A protein surface that mixes tryptophan rings with acidic side chains poses an awkward chemical problem: a binder has to cover the greasy parts without stranding the charges beside them. This site also includes exposed backbone, whose polar groups need partners when they are buried. It belongs to an Activator of Hsp90 ATPase homologue 1/2-like C-terminal domain-containing protein from Actinomycetes, and the binder is an 82-residue helical miniprotein.

Target sequence: MSMTVNEPSAIDHDAFTVRRSIRIAAAPEKVWAAITQPEHISRWFGQSTELDRLAVGGVGCFRWDDWGAYPFVIEELDPPRAIAYRWSNEPALVDSDRPDPVRSTVFRFTLEPVDGADGGAAGTLLTVVETGFGELADPAAALESNRGGWDAELDELVAYLEGSA

Starting binder: MSLLEIVKEALSRLSHGGIGLGERALYRRISKLIKDFDDDGDYDKDDLEDSIRKEFKEFYKDDDDEDTDEILEEILEKIFER

Folding the sequences together gives this model.
């Protein structure tokens, strides 16, 4: 019996978009918590996350200890199916706690319940779509970086969720 | 200079458009490899070198710049004190 292998991220160069869909052997509610709750996000995406409120317009940052803080604003929230984060592609400036409204990108997660492989373990299809790279200083470099980044970070999310049972 | 500082400097040199999500993820994976090597005590240095090389080559696989290979070997020389 072959195991399902998640496909890598893909770039649409004309639309300045990175997209990836992955299957996770975890219930949709566990996946939802992992992508919306700061303490869970911190386990697969950087080292810490702050968020003032889980709502459209909520403000926070994702932090990588060796690289800095990356501010975000929640632009869409449809629990438990979708969330969109607008975020900075550069570390925060001293006087800024929000992403630039033009020179930033939005990544959107969607969740769909799926049947578990034969015998019923709950599963989730997670899709990320990141757009807006065309307004960045170097769109091609940012697209390629985040293509690789979503490959790595979503694999960490899978490992986190499937390891924590 | 620590091994991780060497890796961080190398990523800055290898990256055409700066340090994005992909480079941060690569840094994390290499950091874990180095940490696991330090904790194990019995880990073969050749295996660590091979693992680091694989991570860099996979990440930069679509970048056929000759400078990429030269920088990678410089990183490995610094890490293993060749």
């Amino acid at each position: 019996m072959s195991m399902t292998v998640n496909e890598p991220s893909a770039i649409d160069h004309d639309a300045f978009t990175v997209r990836r869909s992955i299957r996770i052997a975890a219930a949709p509610e566990k996946v939802w918590a992992a992508i919306t709750q700061p303490e869970h996000i911190s386990r697969w995406f950087g080292q810490s996350t702050e968020l003032d409120r889980l709502a459209v317009g909520g403000v926070g940052c994702f932090r990588w200890d060796d690289w800095g803080a990356y501010p975000f604003v929640i632009e869409e929230l449809d629990p438990p199916r979708a969330i969109a984060y607008r975020w900075s592609n550069e570390p925060a400036l001293v006087d800024s706690d929000r992403p630039d409204p033009v020179r930033s990108t939005v990544f959107r997660f969607t969740l769909e319940p799926v049947d578990g492989a034969d015998g019923g373990a709950a599963g989730t299809l997670l899709t990320v779509v990141e757009t807006g790279f065309g307004e960045l200083a170097d769109p091609a470099a940012a697209l390629e970086s985040n293509r690789g980044g979503w490959d790595a970070e979503l694999d960490e999310l899978v490992a986190y969720l499937e390891g924590s049972a | 200079m620590s091994l991780l500082e060497i890796v961080k400097e190398a990523l800055s040199r290898l990256s055409h458009g700066g340090i994005g999500l992909g480079e941060r993820a690569l840094y994390r994976r290499i950091s874990k490899l180095i940490k696991d090597f330090d904790d194990d005590g019995d880990y073969d240095k050749d295996d660590l070198e091979d693992s680091i090389r694989k991570e860099f080559k996979e990440f930069y696989k679509d970048d056929d710049d000759e400078d990429t290979d030269e920088i990678l070997e410089e990183i490995l020389e610094k890490i293993f004190e060749r």

All structures and changes in binding described here come from computation, not measurement. The starting binder engages mainly through its second helix, with Leu21 among the target's aromatic residues and Arg24, Tyr27 and Arg28 further along. Mutations are always in the binder, and each variant is compared with the baseline, the best design up to that point.

Introduced into the binder, L21V/Y27F gives a predicted affinity that is severely compromised. The binder's Leu21 touches target Phe45, Trp64, Trp87, Trp150 and Glu153, and its backbone hydrogen-bonds to Ser145 and Asn146. The shorter valine reaches only Trp87, Asn146 and Gly149 and loses those bonds. Phe27 stays against target Asp66 and Trp67 but lacks the hydroxyl that bonded to Asp66. Either loss could contribute.

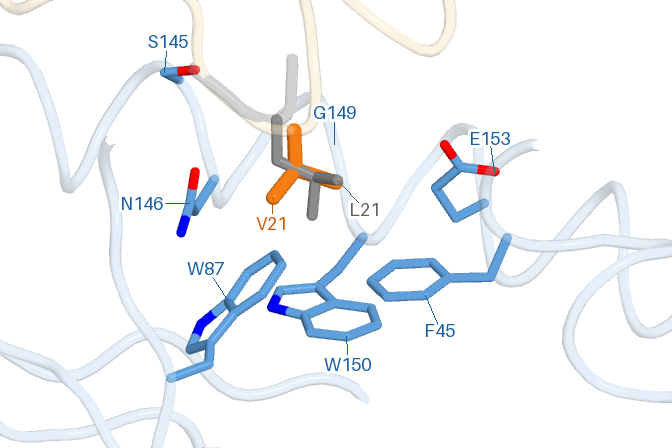
L21V beside target Phe45, Trp87 and Trp150, with the old side chain in gray, the new one in orange and target residues in blue. These views use one predicted model apiece and draw its polar contacts as dashes; the description keeps to bonds found in a majority of the models.

If L21Q/R28H is made, the binder is predicted to bind about equally well. Glutamine, longer than valine, still reaches target Trp87 and Trp150 and hydrogen-bonds to Asn146 and Glu153, which may offset its reduced aromatic contact. His28 exchanges arginine's salt bridge to target Glu153 for a hydrogen bond to Gln47. With no net gain, the starting design remains the baseline.

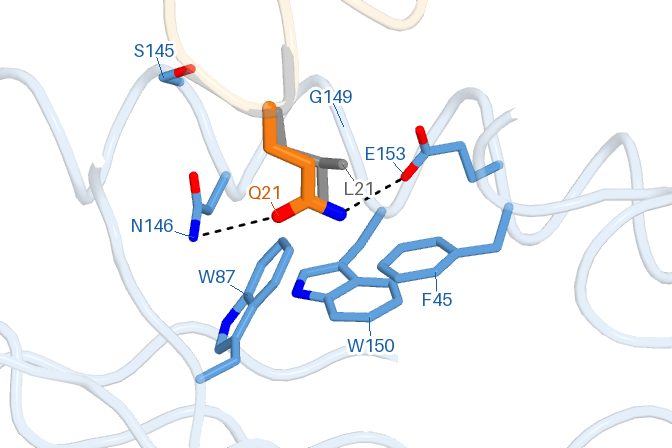
L21Q among target Trp87, Asn146, Trp150 and Glu153.

R24V/D62E is a setback for predicted binding. The binder's Arg24 lies against target Trp64, Trp67 and Tyr70 and hydrogen-bonds to the tyrosine. Aromatic faces suit arginine's flat, positive guanidinium group, whereas valine is uncharged and falls short of Tyr70. Glu62 only grazes target Glu144, where Asp62 brought a like charge close, so position 24 is the likelier source of the loss.

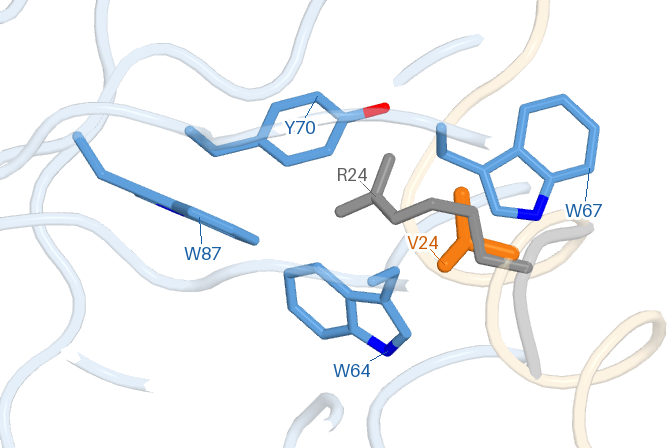
R24V beside target Trp64, Trp67 and Tyr70.

R24Y/A25H likely makes the binder much looser than the baseline. Tyr24 keeps target Trp64 and Trp67 but leaves Tyr70 and bonds to Gln47, while His25 fills out against Ala152 and bonds to Glu153. The binder shifts as a whole, and its Leu21 loses target Phe45 and the backbone bond to Asn146. The new contacts seem to come at the expense of the original fit.

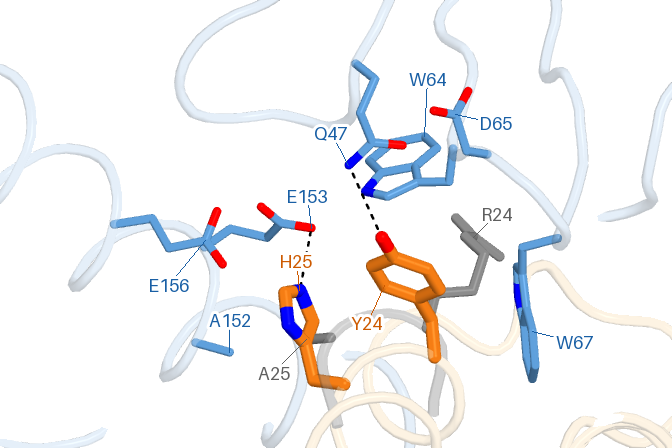
R24Y and A25H near target Gln47, Trp64, Trp67, Ala152 and Glu153.

With L21V/R24N, the modelled affinity is badly compromised. No reliable bound arrangement emerges, so the new side chains cannot be assigned contacts. Both are shorter than the residues they replace, and pulling back from two groups of target aromatics at once plausibly leaves too little to position the helix.

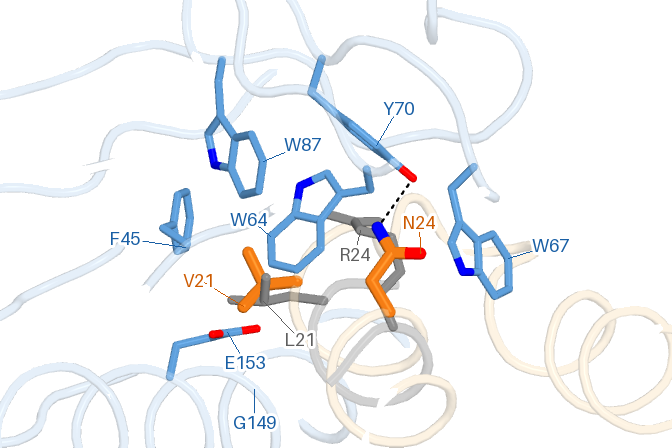
L21V and R24N with target Phe45, Trp64, Trp67, Tyr70 and Trp87.

If R28I/F59V is made, the binder is expected to bind better. Ile28 gives up the salt bridge to target Glu153 and rests against Gln47 and Trp64. In the third helix, Phe59 had no consistent target contact, whereas Val59 meets target Gly148 and makes a backbone hydrogen bond to Arg147. The binder's Arg29 also gains a bond to the backbone of target Ala152. A smaller residue may let the third helix approach, although the two mutations share the credit. This variant becomes the baseline.

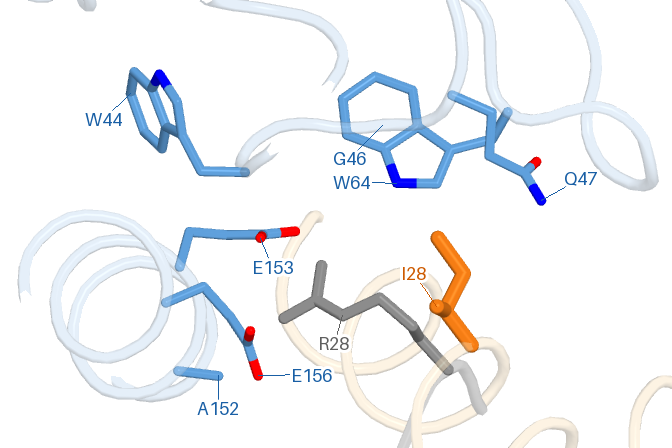
R28I near target Gln47, Trp64 and Glu153.

Introduced into this binder, I28K/E58I is a predicted improvement. Lys28 restores the salt bridge to target Glu153, runs along Gly46 and Gln47, and hydrogen-bonds to the backbone of Trp44. Glu58 sat near the like charge of target Asp155, and isoleucine removes that repulsion while nestling against Asp151 and Ala152. Both changes make electrostatic sense beside an acidic helix, and both join the baseline.

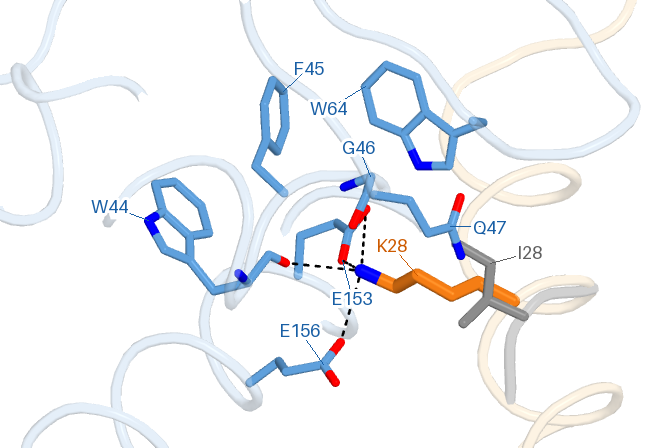
I28K with target Trp44, Gly46, Gln47 and Glu153.

G20S/V59Y likely makes a far looser binder. Ser20, like the glycine, only brushes the target. Tyr59 touches target Gly148 and Ala152, but the backbone bond to Arg147 passes to the binder's Ile58, which loses its hold on Asp151 and Ala152. The ring may be displacing the third helix, and giving up a flexible loop glycine could add to the cost.

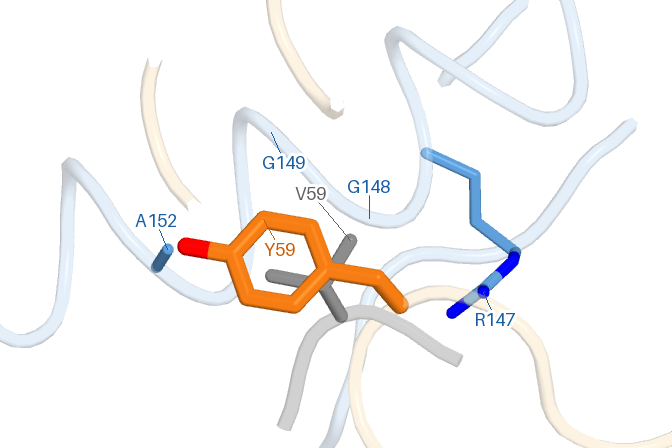
V59Y beside target Arg147, Gly148 and Ala152.

R24F/V59W gives a computed affinity that is sharply reduced. Phe24 meets the same target aromatics as arginine, but without a positive charge. Trp59 lacks the backbone bond to target Arg147, the binder's Ile58 again leaves Asp151 and Ala152, and its Lys61 leaves target Pro8. The repeated disturbance suggests that a large ring fits poorly over target Gly148.

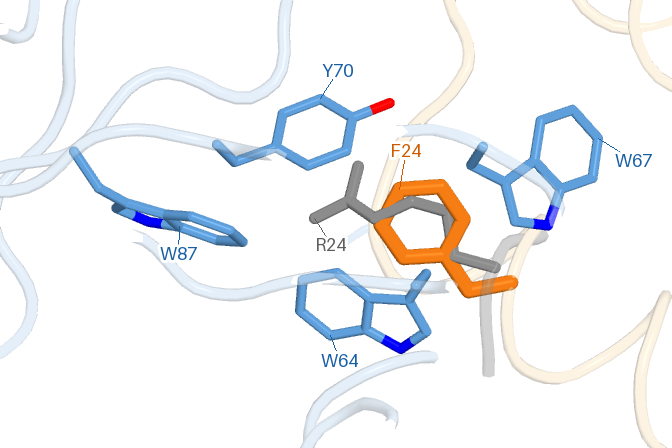
R24F against target Trp64, Trp67 and Tyr70.

If S12I/I19E is made, predicted binding stays about the same. Ile12 makes fuller contact with target Trp67 than serine did, and Glu19 keeps Trp67 while reaching Pro91. These positions may be exposed enough to accept varied chemistry, or a gain at one may cancel a loss at the other. Neither mutation is kept.

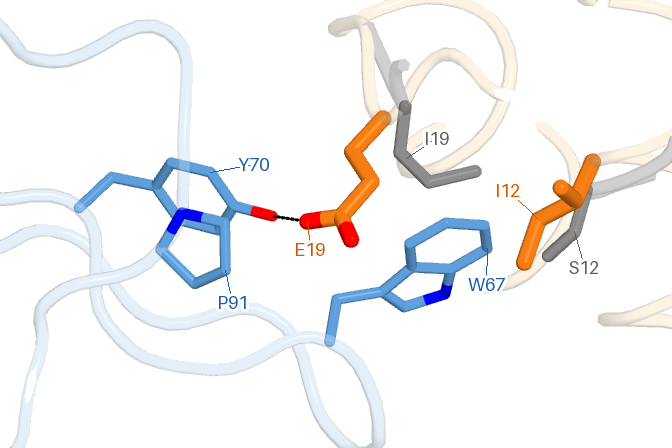
I19E and S12I around target Trp67 and Pro91.

R24Q/A25P is a major setback for predicted binding, and the binder can no longer be placed dependably on the target. Ala25 sat within the second helix against target Glu153. Proline has no backbone NH to donate and tends to distort a helix, so it may disrupt the main binding element just as Arg24 is removed from the aromatic cluster.

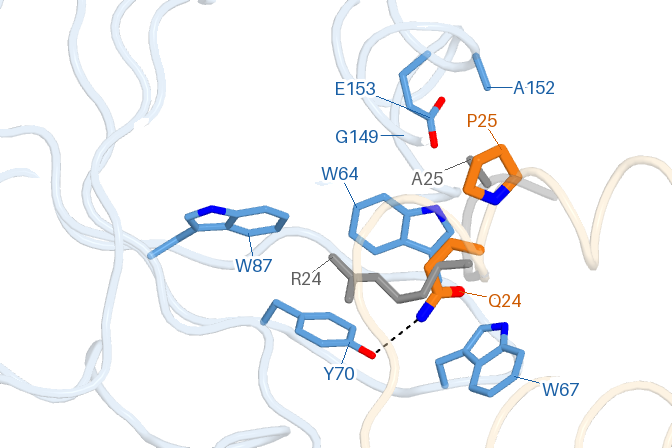
R24Q and A25P with target Trp64, Trp67, Tyr70 and Glu153.

R24Q/K28Y likely leaves the binder much looser than the baseline. Gln24 keeps target Trp64, Trp67 and Tyr70 and even hydrogen-bonds to Tyr70, so its contacts alone do not explain the drop. Tyr28 retains only target Gln47, losing the Trp44 bond and the Glu153 salt bridge, and the binder's Leu21 slips off target Trp87. Removing two positive charges from an acidic, aromatic site is a plausible cause.

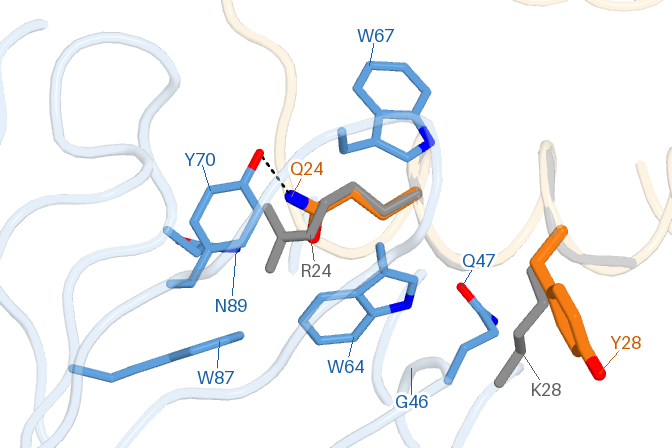
R24Q and K28Y near target Gln47, Trp64, Trp67 and Tyr70.

Introduced into the binder, E23I/K28Y gives a predicted affinity that is compromised. Tyr28 again forfeits lysine's polar links, and Ile23 trades a hydrogen bond to target Ser145 for contact with Trp67. The decline is smaller than when K28Y accompanies R24Q, which hints that Arg24 supplies something glutamine cannot, although the effect of E23I is not separately known.

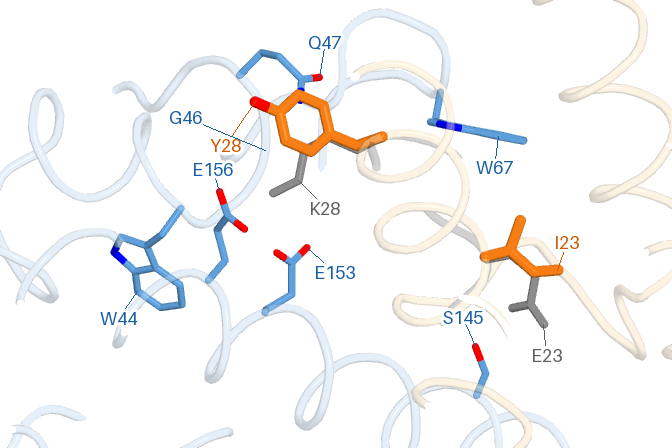
K28Y and E23I with target Trp44, Gln47, Trp67, Ser145 and Glu153.

If K8E/Y27V is made, the binder is expected to bind worse. Its Lys8 hydrogen-bonds to the backbone of target Asp66, and Tyr27 also bonds to that residue. Glu8 bonds to target Trp67 instead, and Val27 touches only Trp67. Asp66 thus loses both partners while a negative charge arrives nearby, which probably accounts for the decline.

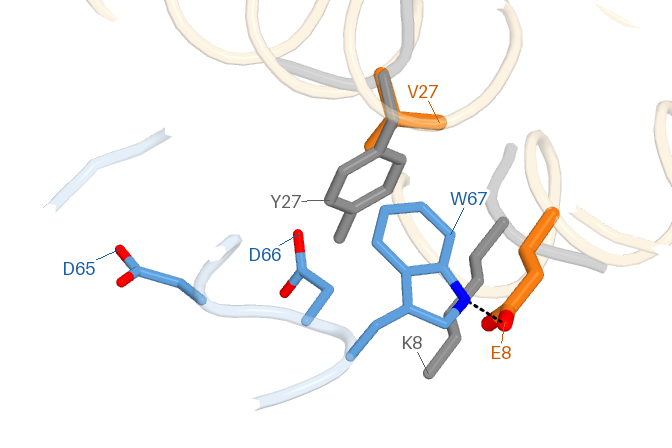
Y27V and K8E beside target Asp66 and Trp67.

I19A/E23Q is a neutral change for predicted binding. Even alanine at position 19 still touches target Trp67, and Gln23 preserves the hydrogen bond to Ser145 while adding a Trp67 contact. The bond apparently needs a polar group but not a charge. The baseline is unchanged.

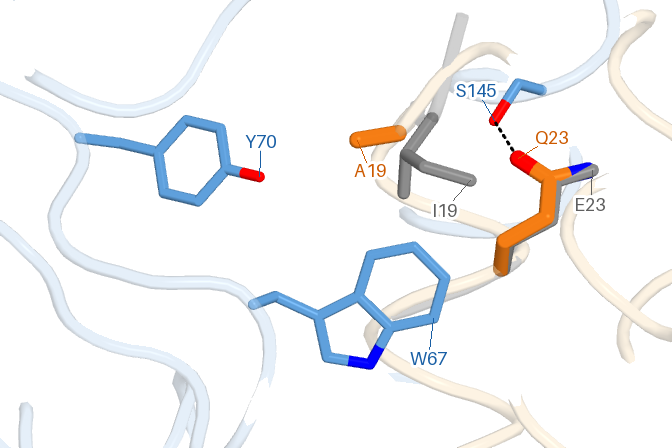
I19A and E23Q near target Trp67 and Ser145.

L21K/G22E likely makes the binder far looser, with no trustworthy model of the complex. Lysine would bring a full charge into the aromatic pocket that Leu21 occupies, a harsher demand than glutamine's neutral amide. Gly22 hydrogen-bonds through its backbone to target Ser145, and that close approach may leave no room for glutamate.

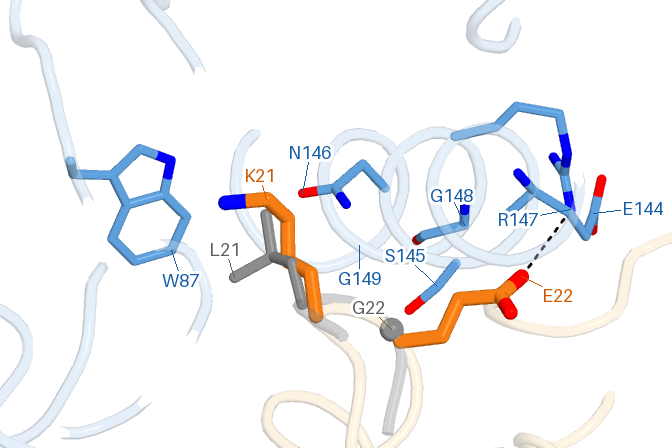
L21K and G22E with target Trp87, Ser145, Asn146 and Gly149.

With A25H/I58Y, the modelled affinity is compromised. Locally both residues gain: His25 spreads across target Ala152, Glu153 and Glu156, and Tyr58 hydrogen-bonds to Asp155 and the backbone of Asp151. However, the binder's Leu21 loses target Trp87, and its Lys28 loses the bond to Trp44. The added bulk may prop the binder away from more valuable contacts.

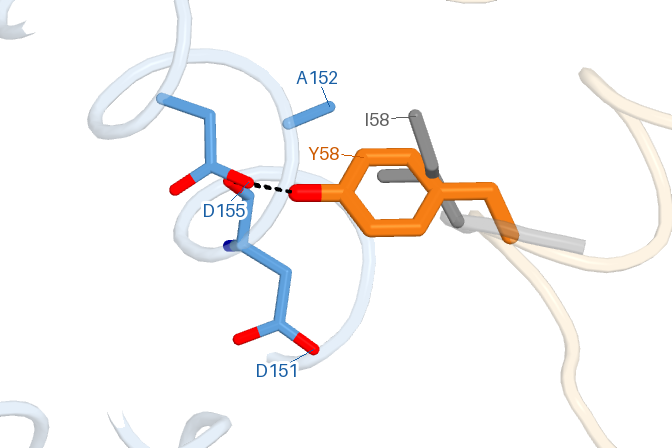
I58Y against target Asp151, Ala152 and Asp155.

If K8L/K61P is made, the binder is predicted to bind worse. Leu8 keeps target Trp67 but cannot bond to the Asp66 backbone. Lys61, in a binder loop, touches target Pro8 and forms a salt bridge with Asp151, and proline replaces both with a contact to Arg147. Each mutation removes a positive charge and a polar link, and either may be responsible.

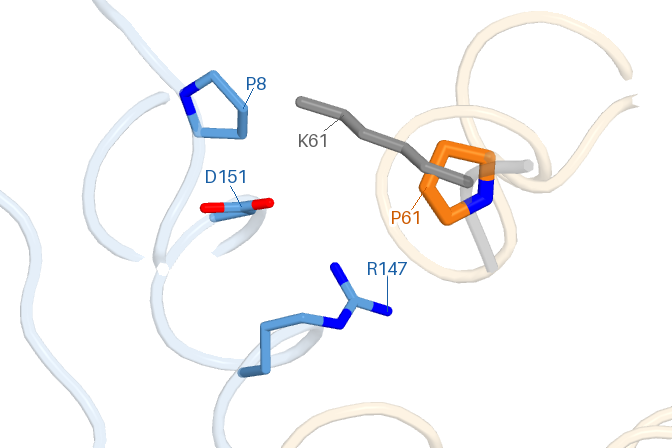
K61P near target Pro8, Arg147 and Asp151.

The best design overall comes from R28I/F59V followed by I28K/E58I, and so differs from the start by R28K/E58I/F59V. It is predicted to bind far better than the starting design, with a confidently modelled interface.

Final binder: MSLLEIVKEALSRLSHGGIGLGERALYKRISKLIKDFDDDGDYDKDDLEDSIRKEFKIVYKDDDDEDTDEILEEILEKIFER

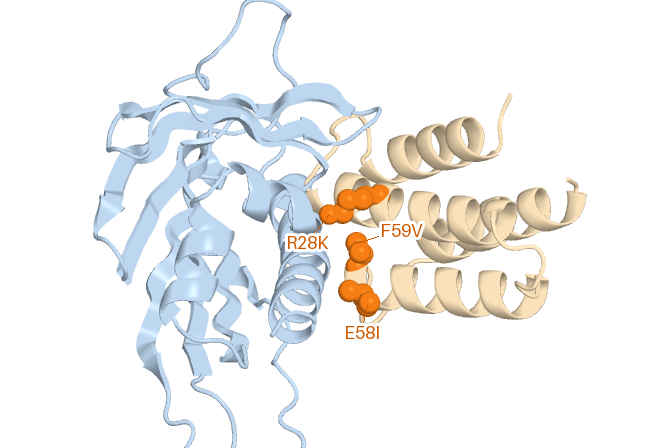
The whole final complex, with the target in pale blue, the binder in pale orange and the side chains that differ from the start as orange spheres.

Because the mutations come in pairs, what this target wants from each position remains an inference. The predictions favor an interface centered on the binder's second helix. Position 21 needs an uncharged side chain long enough to reach target Trp87 and Trp150: leucine serves, and glutamine is tolerated alongside R28H. Gly22 permits a close backbone approach to target Ser145, which a polar residue at 23 also bonds. Arginine is favored at 24 against target Trp64, Trp67 and Tyr70, as every variant replacing it fares worse, and position 25 is best left as alanine.

Around that center, the predictions favor partners for the target's acidic residues: binder Lys8 and Tyr27 for Asp66, Lys28 for Glu153, Arg29 for Glu156 and Lys61 for Asp151. In the third helix they favor compact aliphatic side chains, with Ile58 over target Asp151 and Ala152 and Val59 over Gly148. Binder positions 12 and 19 appear more permissive. They argue against valine or lysine at 21, glutamate at 22, proline within the second helix, a negative charge near the target's aspartates, and rings at 25, 58 or 59, where extra contact tends to accompany a poorer fit elsewhere.